# Substitutions in a nanobody directed at an ArsR family transcriptional regulator

The surface covered by the binder lay on an ArsR family transcriptional regulator, where helices, neighbouring strands and their connecting loops presented a mixture of apolar, polar and charged side chains. The binder was a nanobody (VHH), with three complementarity-determining regions (CDRs) on a supporting framework. Every structure and outcome described here came from computational prediction, and none was measured in an experiment.

Target sequence: MEKEVKVLKALAHPIRLKIIKKLSHGELCVCKLSEDVEFTQSNLSQHLRILKDAEILKARKEGMWTYYSITNNKILDIISMIENLK

Starting nanobody sequence: EVQLLESGGGLVQPGGSLRLSCAASGRTLPIVFMAWFRQAPGKERELVSEINRKGRTNYADSVKGRFTISRDNSKNTLYLQMNSLKPEDTAVYYCNALQFGPDDDIDYWGQGTLVTVSS

A model of the two together, with the target as the first chain:
């Protein structure tokens, strides 16, 4: 139950949902994630940490850049089901 | 590892201007955000302005319209143009860079440069 609550809490923010959707087509470097006008330095760092701690995202270093990806694409199915709850 | 070196601080009269510079050096991951913070005597360090790689900016309300942040990505150099300076702008100004990593994000800080606004 503790893990499931952590995941639900991590999804409960419009910026974090936007981050997940940006990654829906594959891995992105932090440089691409940071280009969105809604993100500040502390804002983006905090949201990425929350998503990593919930194991929704994972990060890896390649060359000079940090890349983020979705750990399990089932999270996208969950978000889609939520969007369809009219 | 990233090293940050500030310059351009000094003594200036109210209404005057200063331009701060911060040179970033190092051979680690590229820096996504750079920022200026300041700390006045007896106060906590506060954000003055920040800028991302594409040049998008954010400013503290107390400095909007007076200060302009910019960066030169080819030189990894950050600037702060401070106009219409007031005594309350007196502080040590710090350069900050945020590096995102796979495990933890790392904040780098310069040594600070003193700005004194006094008649």
């Amino acid at each position: 139950m503790e893990k499931e609550v952590k995941v639900l809490k991590a999804l409960a923010h419009p910026i974090r949902l936007k981050i997940i959707k940006k990654l829906s087509h594959g891995e992105l470097c932090v440089c691409k994630l940071s280009e969105d006008v809604e993100f500040t330095q502390s804002n983006l760092s905090q949201h990425l940490r929350i998503l990593k701690d919930a194991e929704i995202l994972k990060a890896r270093k390649e060359g000079m850049w940090t890349y983020y990806s979705i750990t399990n694409n089932k999270i996208l199915d969950i978000i889609s089901m939520i969007e369809n709850l009219k | 590892e990233v090293q940050l070196l500030e310059s351009g601080g000094g003594l200036v009269q109210p209404g005057g201007s200063l331009r701060l510079s911060c040179a970033a050096s190092g051979r680690t991951l590229p820096i996504v955000f750079m920022a200026w913070f300041r700390q006045a005597p007896g106060k906590e360090r506060e954000l003055v302005s920040e800028i991302n790689r594409k040049g998008r900016t954010n400013y503290a309300d107390s400095v909007k319209g007076r200060f302009t942040i910019s960066r030169d990505n080819s030189k990894n150099t950050l600037y702060l143009q401070m106009n219409s300076l007031k005594p309350e702008d007196t502080a040590v100004y710090y350069c900050n860079a945020l590096q995102f990593g796979p495990d933890d994000d790392i904040d780098y800080w310069g040594q600070g440069t003193l700005v004194t606004v006094s008649s």

Residues were numbered sequentially along each chain, without an antibody numbering scheme. All substitutions were in the nanobody, and each variant was compared with the parent sequence, meaning the best design up to that point. The starting nanobody could not be placed on the target with confidence.

## 1. Variant p.Phe33Trp

Phe33 in CDR1, which had no assignable contacts, was enlarged to tryptophan. The modelled interaction became weaker, and the substitution was dropped. The binding mode remained uncertain, so no structural cause could be given.

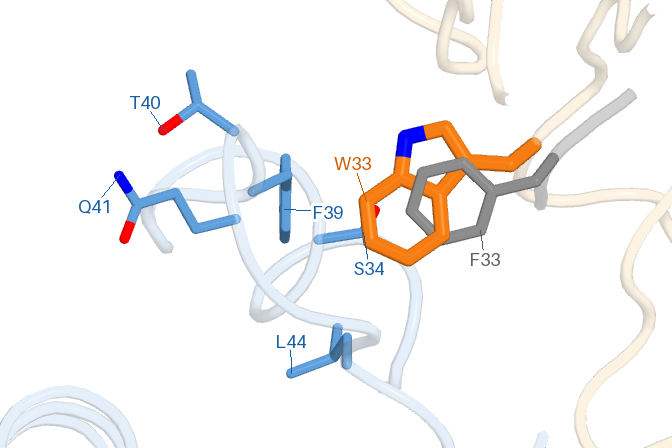
The p.Phe33Trp substitution near target Ser34, Phe39, Thr40, Gln41 and Leu44, with the old side chain gray, the new one orange and target residues blue. Dashes in these pictures mark polar contacts in a single prediction; the text goes by what most predictions agree on, which may be fewer bonds.

## 2. Variant p.Asn52Tyr

In CDR2, the small polar Asn52, also without known partners, was exchanged for an aromatic tyrosine. This variant was predicted to bind more weakly and was set aside. Neither model was reliable enough to explain why.

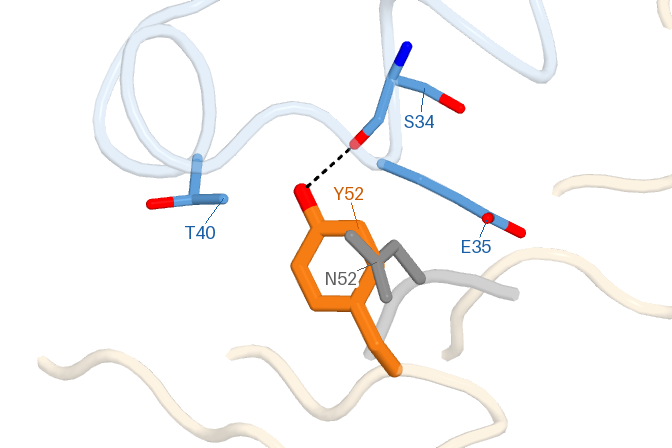
The p.Asn52Tyr substitution with target Ser34, Glu35 and Thr40.

## 3. Variant p.Asp104Gly

Glycine replaced Asp104, removing a negative charge from CDR3 at a position whose contacts were undefined. Predicted binding was essentially unchanged. The nanobody still lacked a dependable placement, and the starting sequence remained the parent.

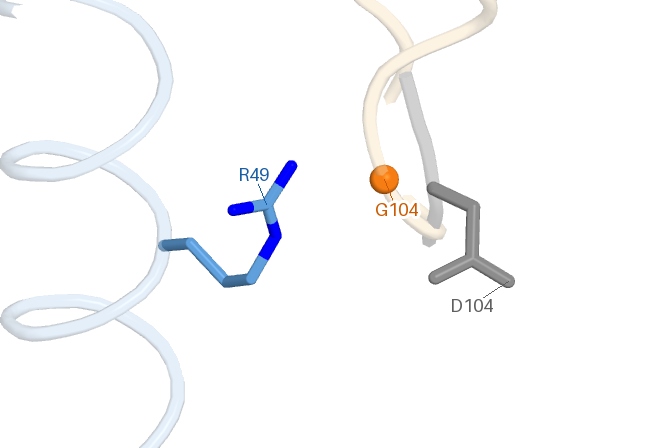
The p.Asp104Gly substitution with target Arg49.

## 4. Variant p.Ile31Met, p.Arg53Trp

Ile31 in CDR1 became methionine and Arg53 in CDR2 became tryptophan; neither original residue had established contacts. The modelled interaction grew stronger, and both substitutions entered the parent sequence.

A defined binding mode now emerged, with Trp53 resting against the target's Trp65 and Met31 making no persistent contact. Packing between two broad aromatic side chains was a plausible source of the gain, although the substitutions were not tested separately.

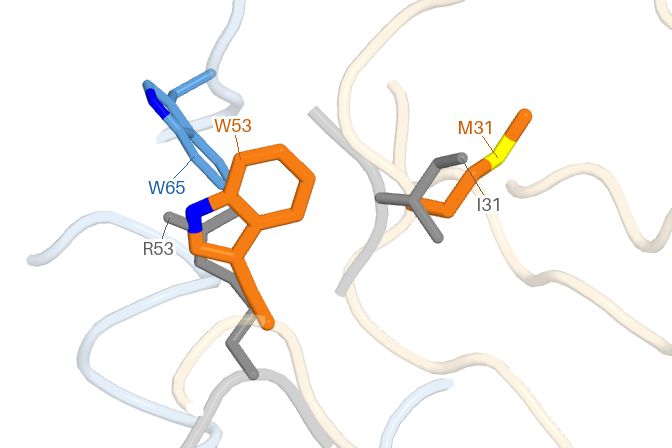
The p.Arg53Trp and p.Ile31Met substitutions with target Trp65.

## 5. Variant p.Phe100Leu, p.Gly101Thr

Two adjacent CDR3 residues were changed to leucine and threonine. Phe100 had packed against target Val30, Leu44, Ser45 and Leu48, with its backbone hydrogen-bonded to Thr66, while Gly101 had only grazed target Lys52, Thr66 and Tyr68.

Predicted binding weakened, and the pair was discarded. The complex could no longer be modelled confidently. Leucine may have filled the largely apolar site less well than a flat ring, but the branched threonine could also have disturbed the loop.

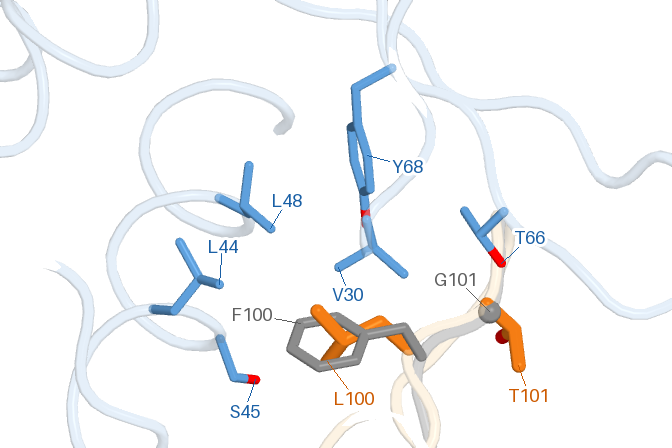
The p.Phe100Leu and p.Gly101Thr substitutions with target Val30, Leu44, Ser45, Leu48, Thr66 and Tyr68.

## 6. Variant p.Ala97Leu

Ala97, at the base of CDR3, had no stable contact with the target and was enlarged to leucine. The result was a weaker modelled interaction, so alanine was kept. The binding mode again became uncertain. Direct contacts did not explain this, though the extra bulk may have crowded the loop.

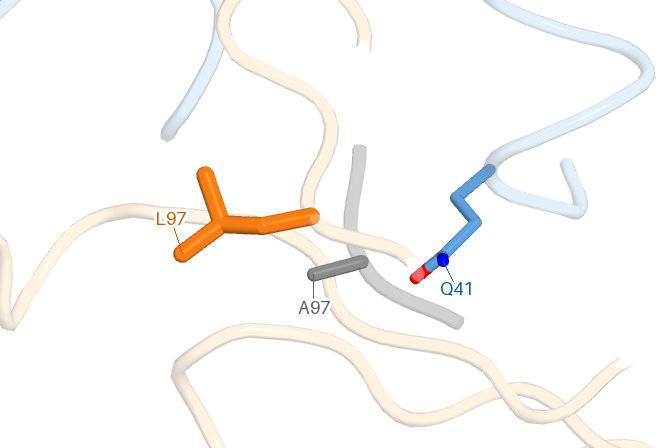
The p.Ala97Leu substitution with target Gln41.

## 7. Variant p.Gly101Glu

Gly101, lying lightly against target Lys52, Thr66 and Tyr68, was replaced by glutamate. The nanobody was predicted to bind more tightly, and this variant became the parent sequence.

Glu101 packed against the target's Lys61 and formed a salt bridge with it, while its backbone hydrogen-bonded to target Lys52. A long acidic side chain probably suited this basic part of the surface, supplying a countercharge that glycine could not.

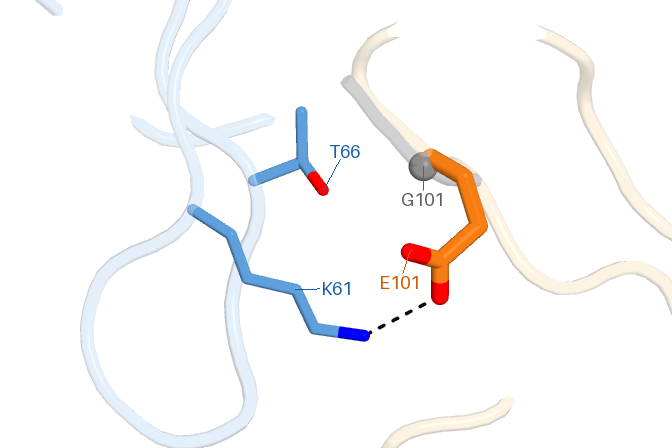
The p.Gly101Glu substitution with target Lys61 and Thr66.

## 8. Variant p.Asp104Asn, p.Asp105Ala

Two CDR3 aspartates were neutralised, to asparagine and alanine. Asp104 had no regular partner, whereas Asp105 had hydrogen-bonded to target Ser45. The modelled interaction weakened, and neither change was retained.

Asn104 remained unengaged, Ala105 merely brushed Ser45, and the backbone bond from nanobody Glu101 to target Lys52 disappeared. Alanine's inability to form a side-chain hydrogen bond was the likelier cause, although the overall loss of negative charge may have contributed.

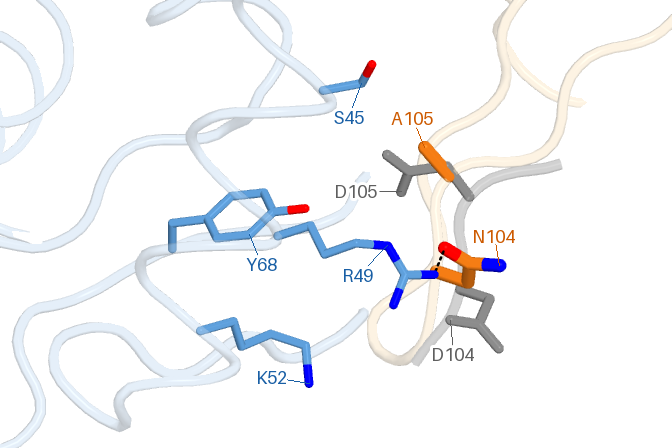
The p.Asp105Ala and p.Asp104Asn substitutions with target Ser45, Arg49, Lys52 and Tyr68.

## 9. Variant p.Leu29Asn, p.Phe100Leu, p.Glu101Gly, p.Pro102Glu

This variant altered Leu29 in CDR1, which had skimmed target Met64, and three consecutive CDR3 residues. Phe100 had occupied the site around target Leu44 and Leu48, and Glu101 had paired with target Lys61. Pro102 had packed on target Ala59, Arg60, Lys61 and Thr66, its backbone bonded to Lys52.

Predicted binding was much weaker, and the parent sequence stood. No credible placement survived. Shifting the acid along by one position apparently could not offset the combined changes, though their shares could not be separated.

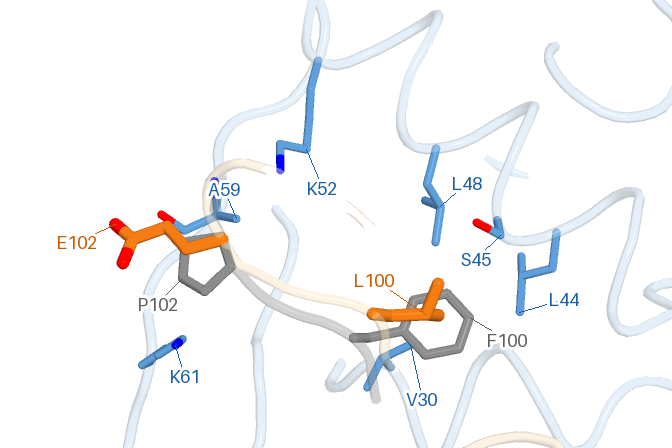
The p.Phe100Leu and p.Pro102Glu substitutions with target Val30, Leu44, Ser45, Leu48, Lys52, Ala59 and Lys61.

## 10. Variant p.Leu29Ser

Leu29 in CDR1, with its marginal contact to target Met64, was changed to serine. This strengthened the modelled interaction, and Ser29 was carried forward.

The serine hydrogen-bonded to target Lys61, although nanobody Glu101 ceased to pack against that lysine. A small polar residue probably fitted this charged edge better than a leucine with little to bury itself against.

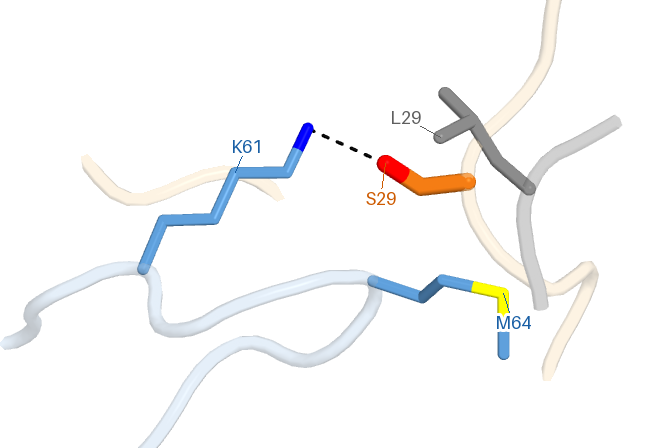
The p.Leu29Ser substitution with target Lys61 and Met64.

## 11. Variant p.Arg56Ser, p.Asn58His

In CDR2, Arg56 became serine and Asn58 became histidine. The arginine had hydrogen-bonded to the backbone of target Ser34, Asp36 and Phe39 and packed on Val37; the asparagine had just reached target Thr40.

The variant was predicted to bind more weakly and was not adopted. Neither new residue held a lasting contact. Serine was presumably too short to replace the arginine's bonds, and in this background nothing made up for their loss.

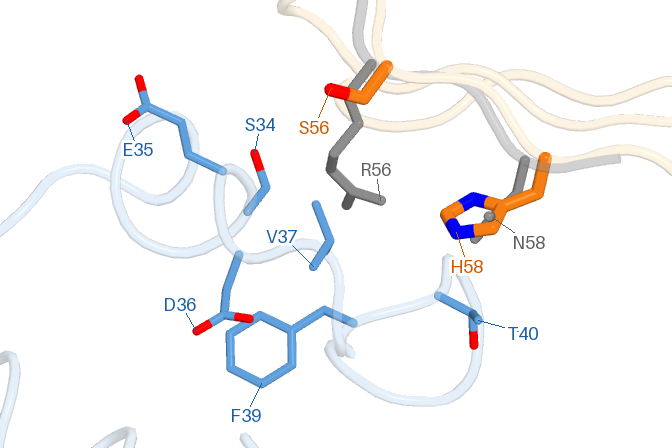
The p.Arg56Ser and p.Asn58His substitutions with target Ser34, Glu35, Asp36, Val37, Phe39 and Thr40.

## 12. Variant p.Val32Ala, p.Gly55Asn, p.Arg56Ser, p.Asn58His

The same two substitutions were combined with alanine for Val32 in CDR1 and asparagine for Gly55 in CDR2. Val32 had packed on target Val30, Gly55 had no consistent partner, and Arg56 and Asn58 had the contacts just described. The modelled interaction became stronger, and all four substitutions passed into the parent sequence.

Ala32 lay against target Trp65, Asn55 and Ser56 made no sustained contact, and His58 grazed target Thr40. Elsewhere, nanobody Phe33 gained packing on target Val30 and Trp65, and framework Leu47 on target Thr40. In exchange, Ser29 lost its bond to target Lys61, and Pro30 left target Met64 and Trp65.

Comparison with variant 11 showed that p.Val32Ala, p.Gly55Asn or both had reversed the outcome. The smaller alanine may have let CDR1 resettle and brought Phe33 closer to the target.

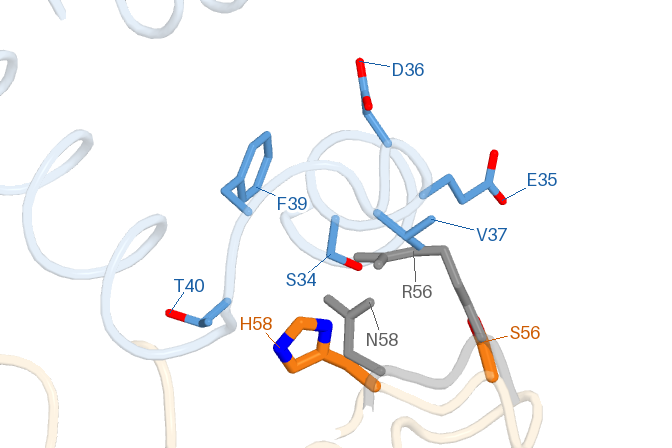
The p.Arg56Ser and p.Asn58His substitutions of variant 12 with target Ser34, Glu35, Asp36, Val37, Phe39 and Thr40.

## 13. Variant p.Phe33Trp, p.Phe100Ile

Phe33, packed against target Val30, Ser34, Gln41 and Trp65, became tryptophan. Phe100, seated among target Val30, Leu44, Ser45 and Leu48, became isoleucine. Predicted binding fell sharply, and both phenylalanines were kept.

The model no longer settled on a binding mode. Tryptophan may have been too large for one site and isoleucine the wrong shape for the other, which would suggest that hydrophobicity alone was insufficient.

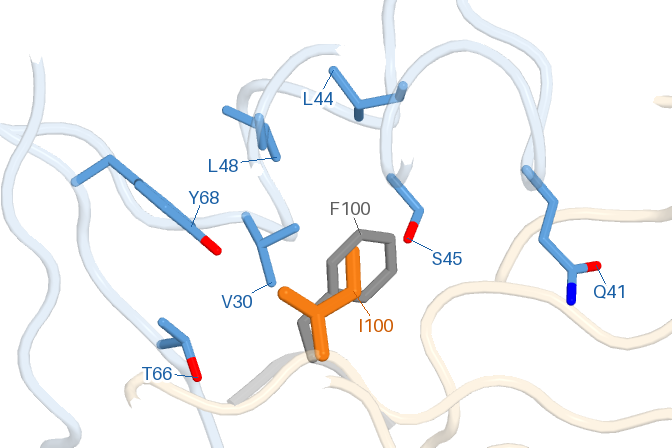
The p.Phe100Ile substitution with target Val30, Gln41, Leu44, Ser45, Leu48, Thr66 and Tyr68.

## 14. Variant p.Ala32Val, p.Trp53Arg, p.Glu101Asp, p.Asp104Tyr

Ala32 and Trp53 reverted to their starting identities; both had packed on target Trp65, and Trp53 also on Cys31. Glu101, the partner of target Lys61 and Lys52, was shortened to aspartate, and the unengaged Asp104 became tyrosine. The modelled interaction was far weaker, and the variant was abandoned.

Val32 met target Ser34, Arg53 touched only Trp65, and Tyr104 found no partner. Asp101 kept the salt bridge but lost the packing and the backbone bond. Nanobody Phe33 moved from target Val30 and Trp65 to Thr40 and Leu44, Leu47 left Thr40, and Pro30 regained Met64. This rearrangement, together with the shorter acid, probably outweighed the surviving charge pair.

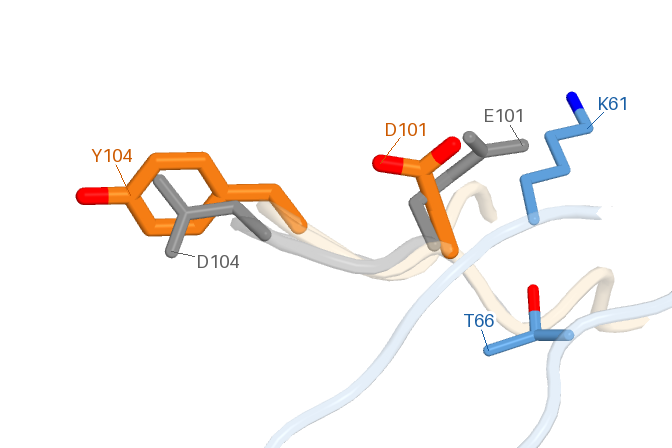
The p.Glu101Asp and p.Asp104Tyr substitutions with target Lys61 and Thr66.

## 15. Variant p.Ala32Asp, p.Phe33Tyr, p.Glu50Asp, p.Pro102Ala

These substitutions spanned all three CDRs. Ala32 and Phe33 had shared target Trp65, and Pro102 had covered the strand from target Ala59 to Lys61. Glu50 had packed on target Thr40 and Gln41 and hydrogen-bonded to the Gln41 backbone.

The variant was predicted to bind much more weakly and was not pursued. Its position on the target was unresolved. Polar groups in the CDR1 packing, a shorter reach at position 50 and the loss of proline were all possible causes.

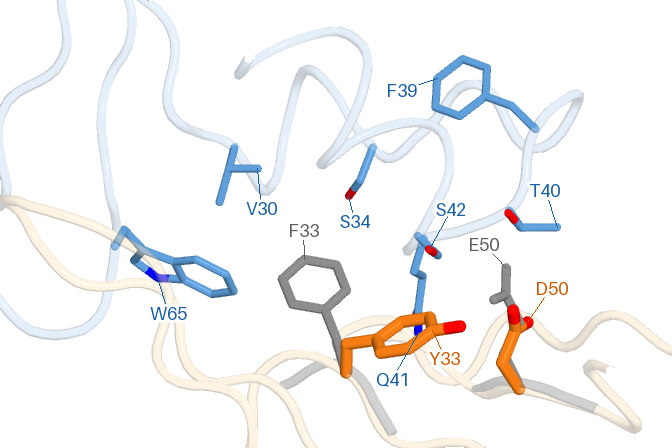
The p.Phe33Tyr and p.Glu50Asp substitutions, laid onto the parent's pose, with target Val30, Ser34, Phe39, Thr40, Gln41, Ser42 and Trp65.

## 16. Variant p.Asn52Arg, p.Ser56Gln, p.Pro102Ile, p.Asp103Ser

Two substitutions fell in CDR2, where Asn52 had grazed target Gln41 and Ser56 had been free. Two fell in CDR3, where Pro102 had packed on the target strands and, like Asp103, had bonded through its backbone to target Lys52. The modelled interaction weakened greatly, leaving the parent sequence in place.

Arg52 packed on target Ser34 and bonded to the backbone of Ser34, Val37 and Phe39, while Gln56 lay against target Glu35 and Val37. Both backbone bonds to Lys52 persisted, but Ile102 missed target Ala59 and Thr66. CDR1 also shifted: Phe33 lost target Val30 and Trp65, Ala32 swapped Trp65 for Val30, and Pro30 met Met64 and Trp65. The added CDR2 contacts seemed poor compensation for the disrupted packing.

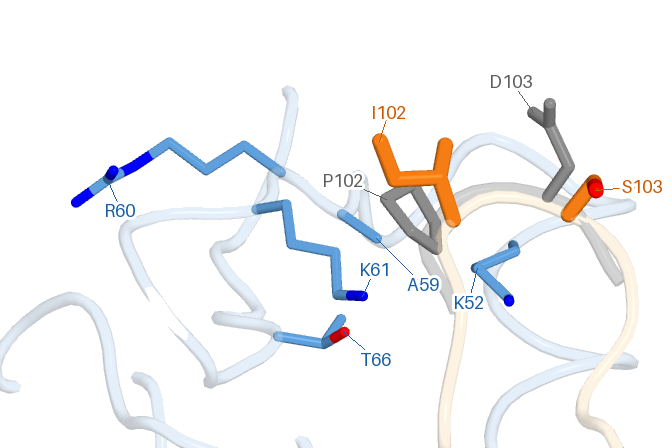
The p.Pro102Ile and p.Asp103Ser substitutions with target Lys52, Ala59, Arg60, Lys61 and Thr66.

## 17. Variant p.Asp105Ser

Asp105 in CDR3, the hydrogen-bond partner of target Ser45, was replaced by serine. Weaker binding was predicted, so aspartate was retained.

Ser105 only brushed target Ser45 and Tyr68, and the backbone bond from Glu101 to target Lys52 was lost, as in variant 8. The carboxylate therefore appeared both to engage Ser45 and to steady the loop, roles that neither a hydroxyl nor a methyl group filled.

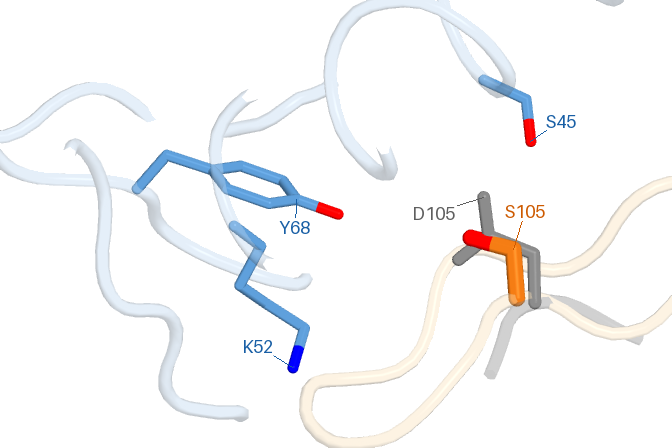
The p.Asp105Ser substitution with target Ser45, Lys52 and Tyr68.

## 18. Variant p.Glu50Leu, p.Phe100Leu, p.Glu101Met, p.Pro102Leu

Aliphatic side chains replaced Glu50, which had bonded to target Gln41; Phe100, which had filled the site beside target Leu48; Glu101, which had paired with target Lys61; and Pro102, which had covered the target strands.

Predicted binding dropped steeply, and the variant was rejected. No trustworthy complex was obtained. The new side chains presumably reproduced neither the polar bonds of the glutamates nor the shapes of the rings, but no single change could be blamed.

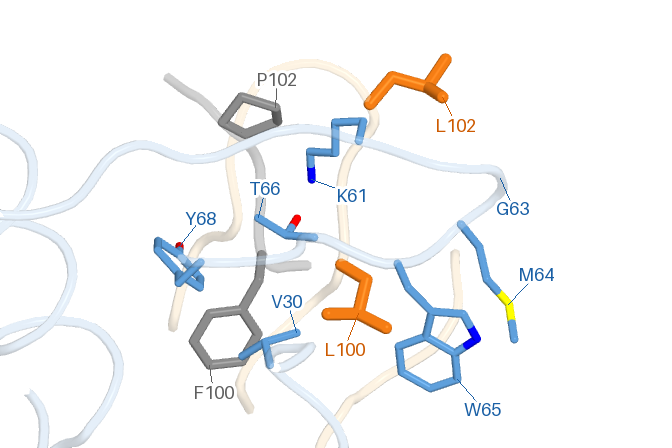
The p.Phe100Leu and p.Pro102Leu substitutions with target Val30, Lys61, Gly63, Met64, Trp65, Thr66 and Tyr68.

## The resulting design and the target's preferences

Variant 12 was the best design overall, carrying p.Leu29Ser, p.Ile31Met, p.Val32Ala, p.Arg53Trp, p.Gly55Asn, p.Arg56Ser, p.Asn58His and p.Gly101Glu. It was predicted to bind far more tightly than the starting nanobody, although its interface was modelled with only moderate confidence.

Final nanobody sequence: EVQLLESGGGLVQPGGSLRLSCAASGRTSPMAFMAWFRQAPGKERELVSEINWKNSTHYADSVKGRFTISRDNSKNTLYLQMNSLKPEDTAVYYCNALQFEPDDDIDYWGQGTLVTVSS

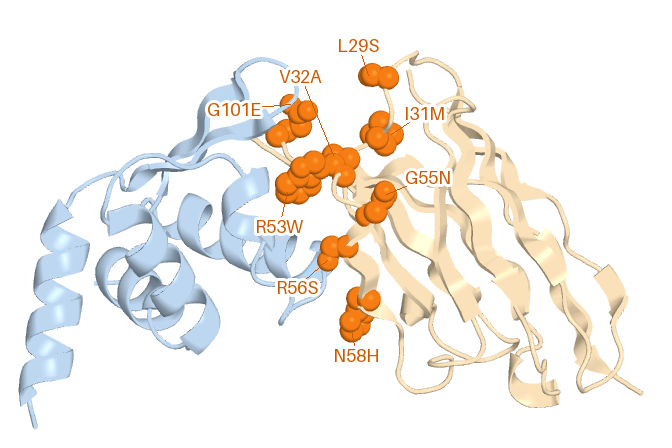
The final complex, with the target pale blue, the nanobody pale orange and side chains that differ from the start shown as orange spheres.

The predictions favored aromatic packing around the target's apolar residues. Nanobody Phe100 occupied the site formed by Val30, Leu44 and Leu48, while Phe33, Trp53 and a small Ala32 gathered around target Trp65. Rigid Pro102 covered the target strands. Most of these positions were varied only in combination, so their individual weights remained uncertain.

The clearest evidence favored a long acid at position 101, facing target Lys61, and aspartate at 105, facing Ser45. CDR3 backbone bonds to target Lys52 and Thr66 supported these contacts. Nanobody Glu50, Met34 and Leu98 engaged target Gln41, and Lys54 formed a salt bridge with target Glu35, though only Glu50 among these was varied. Serine was preferred to leucine at position 29, even though its hydrogen bond did not persist.

The predictions argued against bulk at position 97, larger residues at 33 or 52, aliphatic replacements for Phe100, exchanging Pro102, and shortening or neutralising the acids at 50, 101 and 105. Extra peripheral contacts were not favored when they came at the expense of the packing on target Val30 and Trp65.